# A nanobody against a STAS/SEC14 domain protein

A glutamine on one of the target's helices sits among three hydrogen-bonding side chains of a nanobody. The target is a STAS/SEC14 domain-containing protein from Bacteroidota, and the sequence may represent just one domain of it. All structures and outcomes here are computed, not measured.

Target: MKTVFEEDYLICHFDEESKVLHHIWKDKAKGDNFRKGLLKVYDTYIALKKDHPGLHWLADTRKLSVLPLADQQWLDDTWNELLFVQAGVKTHAVIIGDDAFAKYAMEKFKNTMNKRYASQQIKLETFVDEREAYDWFKKLNREG

Starting nanobody: EVQLVESGGGLVQAGGSLRLSCVASGIDFEYFVIAWYRQPPGNERDWVATIGMGNKHDADSVKGRFTVSRDNAKNTLYLQMNSLEPEDTATYYCWDPIDFIWGQGTLVTVSS

The two are predicted to dock like this:
Amino acid sequence: MKTVFEEDYLICHFDEESKVLHHIWKDKAKGDNFRKGLLKVYDTYIALKKDHPGLHWLADTRKLSVLPLADQQWLDDTWNELLFVQAGVKTHAVIIGDDAFAKYAMEKFKNTMNKRYASQQIKLETFVDEREAYDWFKKLNREG
Amino acid sequence: EVQLVESGGGLVQAGGSLRLSCVASGIDFEYFVIAWYRQPPGNERDWVATIGMGNKHDADSVKGRFTVSRDNAKNTLYLQMNSLEPEDTATYYCWDPIDFIWGQGTLVTVSS
Repeated sequence: MKTVFEEDYLICHFDEESKVLHHIWKDKAKGDNFRKGLLKVYDTYIALKKDHPGLHWLADTRKLSVLPLADQQWLDDTWNELLFVQAGVKTHAVIIGDDAFAKYAMEKFKNTMNKRYASQQIKLETFVDEREAYDWFKKLNREG
Repeated sequence: EVQLVESGGGLVQAGGSLRLSCVASGIDFEYFVIAWYRQPPGNERDWVATIGMGNKHDADSVKGRFTVSRDNAKNTLYLQMNSLEPEDTATYYCWDPIDFIWGQGTLVTVSS
């Protein structure tokens, strides 16, 4: 695993063995740096995908604060299209906090995205720890 | 305030070429991802190509024929369109996903 970039609000790693682009939100990732941070991970994904077909996307959101409504709408209306249609991400995991609200919100999001992007054949899963997410990606690598 | 202005559209014969420009103002070009979309008559907008901070990629339908580029000194994006087909007839838009801003569009008509 090597660090491909780091900001005060976000760190991004590439694990070549597991084929995972893994970004980790730090606290106070809000405002302009949230969307810019995601677009920087997006640009990095496009660069790495050229030499690593089947590259997986892993987001660690455990330190990410509740987003303003405008950013939530931007994720739904704009970001998911960039991610699943333009970049062509097929396999996406999110590491969430271990509390009932986070779990409920993420299950609803997961189900909505899997239905909305069914034609792209995406697999979106949520986990409460990093080990489970990597075990899932290793399983996908053996099957694919 | 972000503004995007497309130009360079027009009528061209099948097999021909056009270069579209998108002039952006109020954008920090160092940190932007900008996309080209097109809307064929009576249809939804379709993604064409995206250029980011250091990387670009395009839709399969235009791969090998269209090339996206940027000139940061002029705050301008380009879409070079070669080997045009009647199916490429559309209004072409540039788009800033950070600010959710669309340009007004430029019409490309490809005649058979």

That glutamine is Q86, and its partners are the binder's Y37, W47 and T50. Nearby, the binder's CDR2 meets target residues L39 to A47, while CDR3 reaches target R35, L39, W74, T78 and L82. Numbering runs sequentially along each chain rather than by an antibody scheme. Each variant is compared with its parent, the best design up to that point.

## M53T

M53T, in CDR2, is predicted to weaken binding. The parent's methionine lies against target L39, K40 and D43, a spread that a short, branched threonine would probably struggle to cover. The variant's placement is too uncertain to assign new contacts, and the starting design remains the parent.

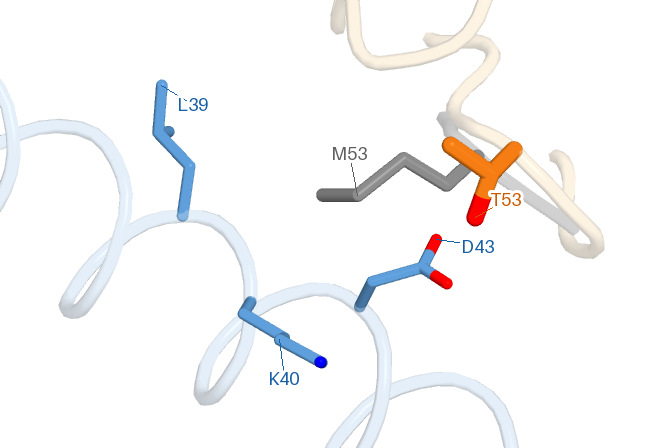
M53T laid onto the earlier design's pose beside target L39, K40 and D43, with the old side chain gray, the new one orange and target residues blue. Only one of the repeated predictions is pictured each time, with dashes for its possible hydrogen bonds; some don't hold up in repeat predictions, and the text doesn't count them.

## F100N

With F100N in CDR3, computed binding goes up sharply. Both phenylalanine and asparagine only graze target T78, so direct contact does not explain the gain. Elsewhere, binder Y37 acquires a hydrogen bond to target E81, and binder I98 settles against target R35. Removing the bulky ring may let neighboring residues seat better. The edit is kept.

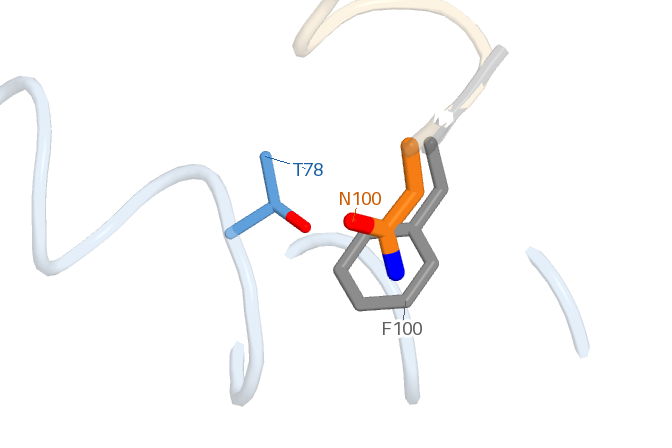
F100N beside target T78.

## H57N

The CDR2 edit H57N is predicted to strengthen binding. Histidine hydrogen-bonds to target Y42 and rests against I46 and Q86. Asparagine keeps the I46 contact but bonds instead to the backbone of Q86, suggesting that a compact amide fits the polar geometry here better than a ring. The parent becomes F100N+H57N.

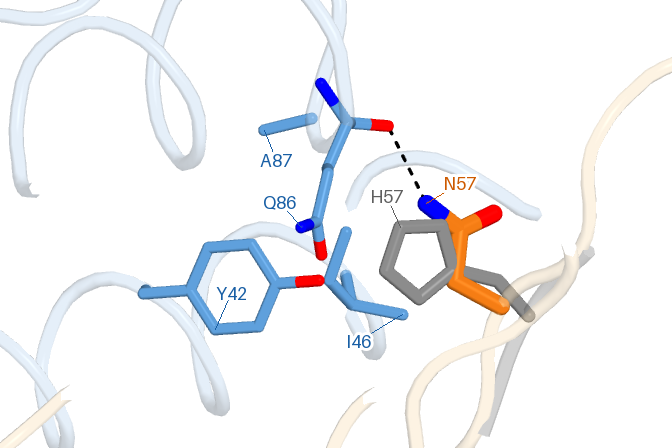
H57N among target Y42, I46, Q86 and A87.

## N55L

Computed binding falls steeply with N55L, also in CDR2. The asparagine makes several hydrogen bonds with target D43, involving side-chain and backbone atoms, and touches I46 and A47. Leucine, whose side chain cannot hydrogen-bond, retains only the A47 contact. Binder G54 also loses its bond to D43, and binder M53 leaves target L39, so the asparagine appears to anchor the whole turn. It stays.

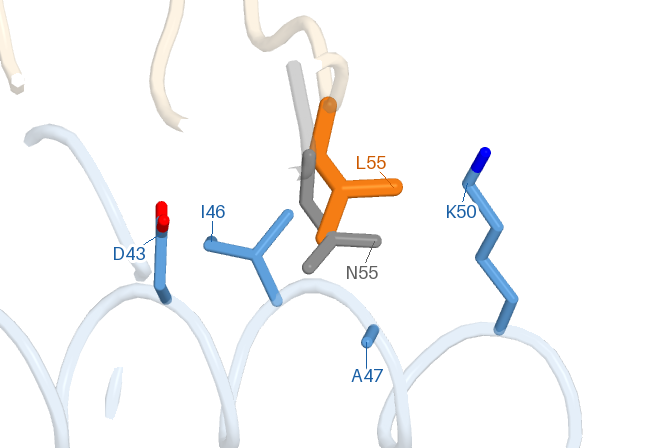
N55L with target D43, I46, A47 and K50.

## G52D

G52D, at the start of the same turn, is predicted to weaken binding greatly. The glycine lies just within reach of target D43. An aspartate could crowd the turn and repel that carboxylate, but the variant has no reliable pose in which to check this. It is set aside.

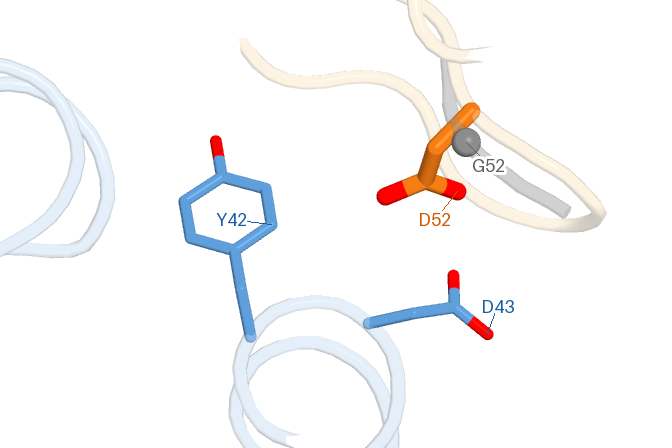
G52D near target Y42 and D43.

## G52R

Placing arginine at this CDR2 position, G52R, sends computed binding far down. The arginine does lie against target D43 and forms a salt bridge with it. However, three binder contacts disappear: the D28 salt bridge to target K36, T50 against target Y42, and M53 against target L39. Since both charges fare badly, the likelier need is for glycine's small size or backbone freedom. G52 is retained.

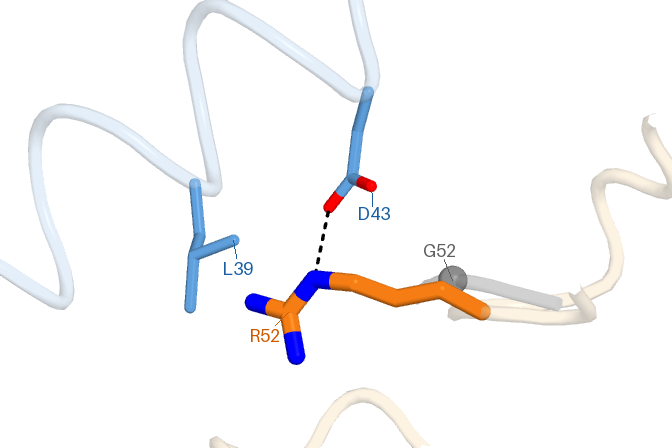
G52R near target L39 and D43.

## M53L

Predicted binding weakens with M53L in CDR2. Leucine preserves the position's backbone hydrogen bond to target D43, but of methionine's packing partners, L39, K40 and D43, it keeps only K40. Hydrophobicity alone seems insufficient without the reach of an unbranched chain. The parent is unchanged.

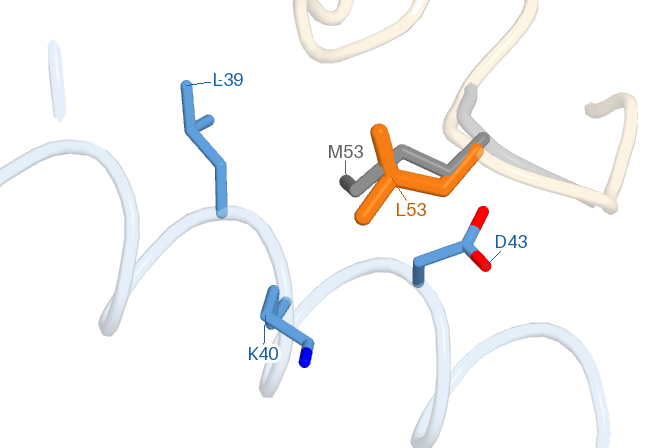
M53L beside target L39, K40 and D43.

## N57V

N57V lowers computed binding. Valine at this CDR2 position still touches target I46 but cannot reproduce asparagine's hydrogen bond to the Q86 backbone. Binder Y37 also loses its bond to target E81, and a new one between binder Y31 and target E7 apparently does not compensate. The edit is dropped.

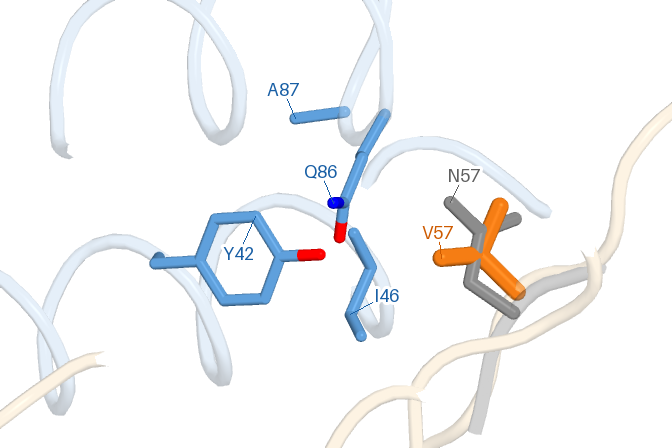
N57V among target Y42, I46, Q86 and A87.

## N57L

A longer hydrocarbon at the same position, N57L, is predicted to weaken binding. Leucine spreads over target I46, Q86 and A87, yet the bond to the Q86 backbone is gone. So are the binder's Y37 bond to target E81 and its T50 contact with target Y42. Broader nonpolar contact seems a poor trade for a well-placed hydrogen bond, and N57 remains.

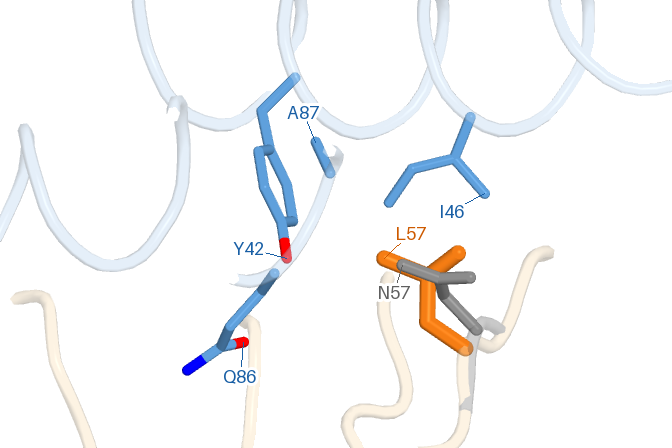
N57L among target Y42, I46, Q86 and A87.

## I98L

Computed binding goes up with I98L in CDR3. Both isomers make a backbone hydrogen bond to target R35 and nestle against R35, K36 and L39, so the contacts do not reveal why. Moving the branch away from the backbone may improve the fit to L39 and the hydrocarbon stems of the two basic residues. The parent is now F100N+H57N+I98L.

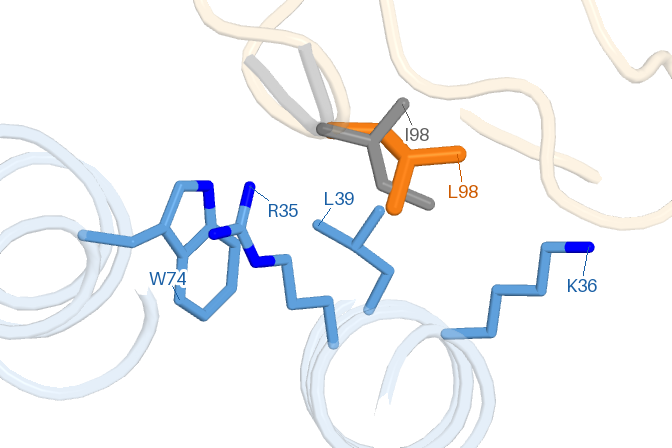
I98L with target R35, K36, L39 and W74.

## Y31D

Y31D, in CDR1, leaves predicted binding about level. Tyrosine hydrogen-bonds to target Y9 and leans on K36, whereas aspartate finds no lasting partner. The binder's D28 salt bridge to K36 also lapses, while its L98 gains a backbone bond to target W74. These changes may offset one another, or the CDR1 contacts may matter little. The edit is not adopted.

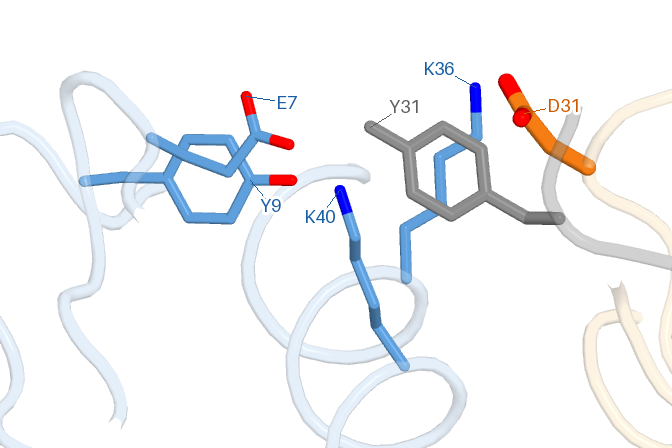
Y31D near target E7, Y9, K36 and K40.

## N57T

N57T, in CDR2, is predicted to weaken binding. Threonine maintains contact with target I46 but misses the Q86 backbone despite its hydroxyl. Together with valine and leucine, this suggests that the position needs a hydrogen-bond donor of the right reach and orientation. Asparagine stays.

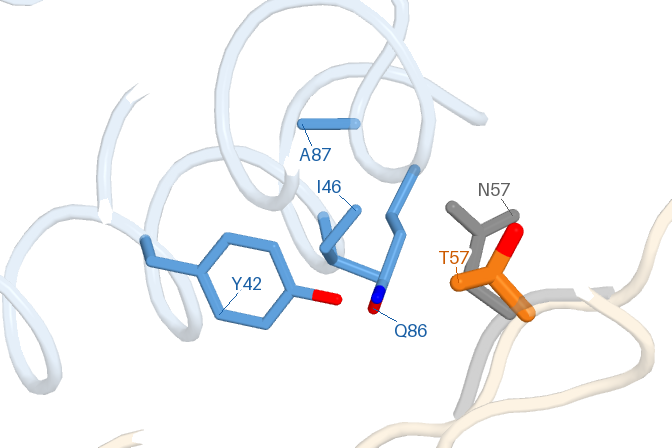
N57T among target Y42, I46, Q86 and A87.

## M53T in the F100N+H57N+I98L parent

On this parent, M53T brings computed binding down. Threonine keeps the backbone bond to target D43 and adds a side-chain bond, but gives up methionine's packing against L39, K40 and D43. Binder G54 and N55 lose their backbone bonds to D43, and binder Y37 no longer packs against target E81. The added bond seems to come at the expense of the surrounding network, and methionine is retained.

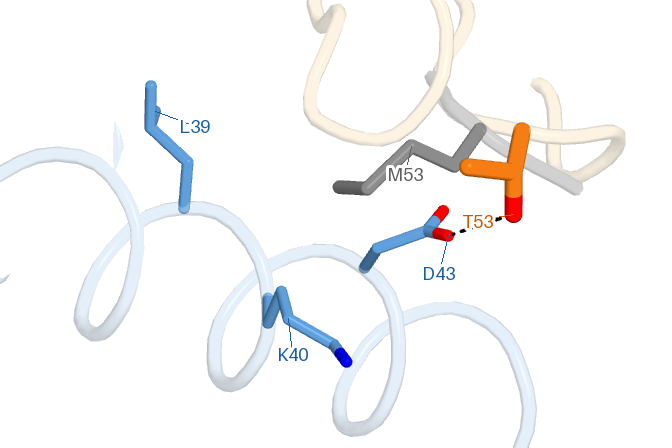
M53T beside target L39, K40 and D43.

## Y31G

Predicted binding hardly moves with Y31G. Removing this CDR1 side chain ends its contacts with target Y9 and K36, with no new contact to replace them. The tyrosine therefore appears to contribute little, consistent with the aspartate variant. The parent stands.

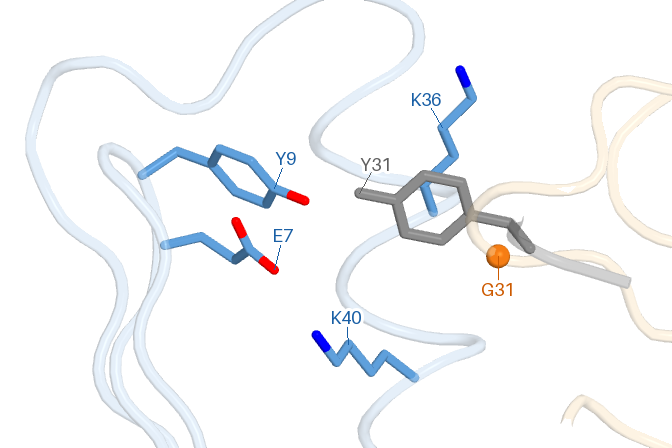
Y31G near target E7, Y9, K36 and K40.

## K56I

With K56I in CDR2, computed binding is essentially unchanged. Lysine and isoleucine both only brush target I46 and K50, probably too lightly for charge or hydrophobicity to count. The edit is not carried forward.

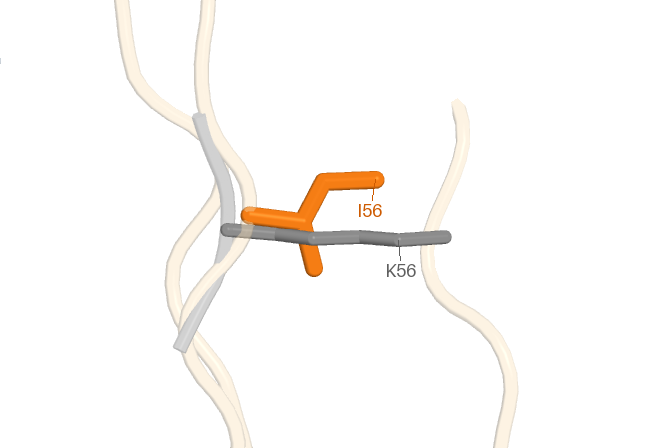
K56I, with no target residue close enough to be drawn.

## D28E

D28E, in CDR1, makes no clear difference to predicted binding. Either acid forms a salt bridge with target K36, whose flexible side chain can presumably accommodate the extra methylene. The parent keeps D28.

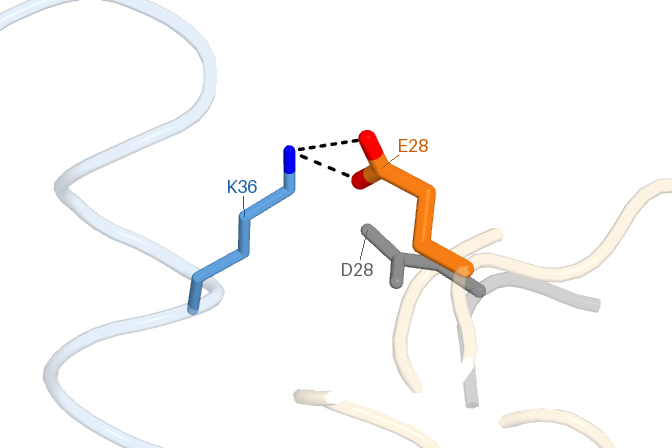
D28E with target K36.

## The resulting design

The best design is F100N+H57N+I98L. Its interface is modelled with confidence, and it is predicted to bind far more strongly than the starting nanobody.

Final sequence: EVQLVESGGGLVQAGGSLRLSCVASGIDFEYFVIAWYRQPPGNERDWVATIGMGNKNDADSVKGRFTVSRDNAKNTLYLQMNSLEPEDTATYYCWDPLDNIWGQGTLVTVSS

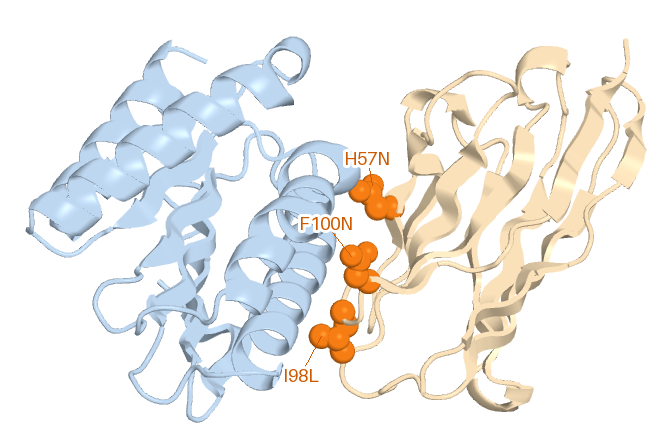
The whole final complex, with the target pale blue, the binder pale orange and the side chains that differ from the start as orange spheres.

## What the target wants from a binder

The predictions favor a closely fitted CDR2 around target D43: glycine at binder position 52, a long, flexible methionine at 53, and asparagine at 55 to supply hydrogen bonds. At 57 they favor another asparagine, able to touch target I46 while bonding to the Q86 backbone. In CDR3, leucine is preferred to isoleucine at 98, against target R35, K36 and L39, and asparagine is strongly preferred to phenylalanine at 100.

The binder's Y37, W47 and T50 around target Q86, V33 against target L39, and W95 and P97 against target L82 complete the modelled interface, though no variant tests them. Binder positions 28, 31 and 56 tolerate the substitutions tried.

The predictions argue against charged side chains at 52, shorter branched ones at 53, and hydrocarbons in place of the amides at 55 and 57. Near target D43, even a new salt bridge or hydrogen bond can accompany weaker computed binding when existing contacts are lost.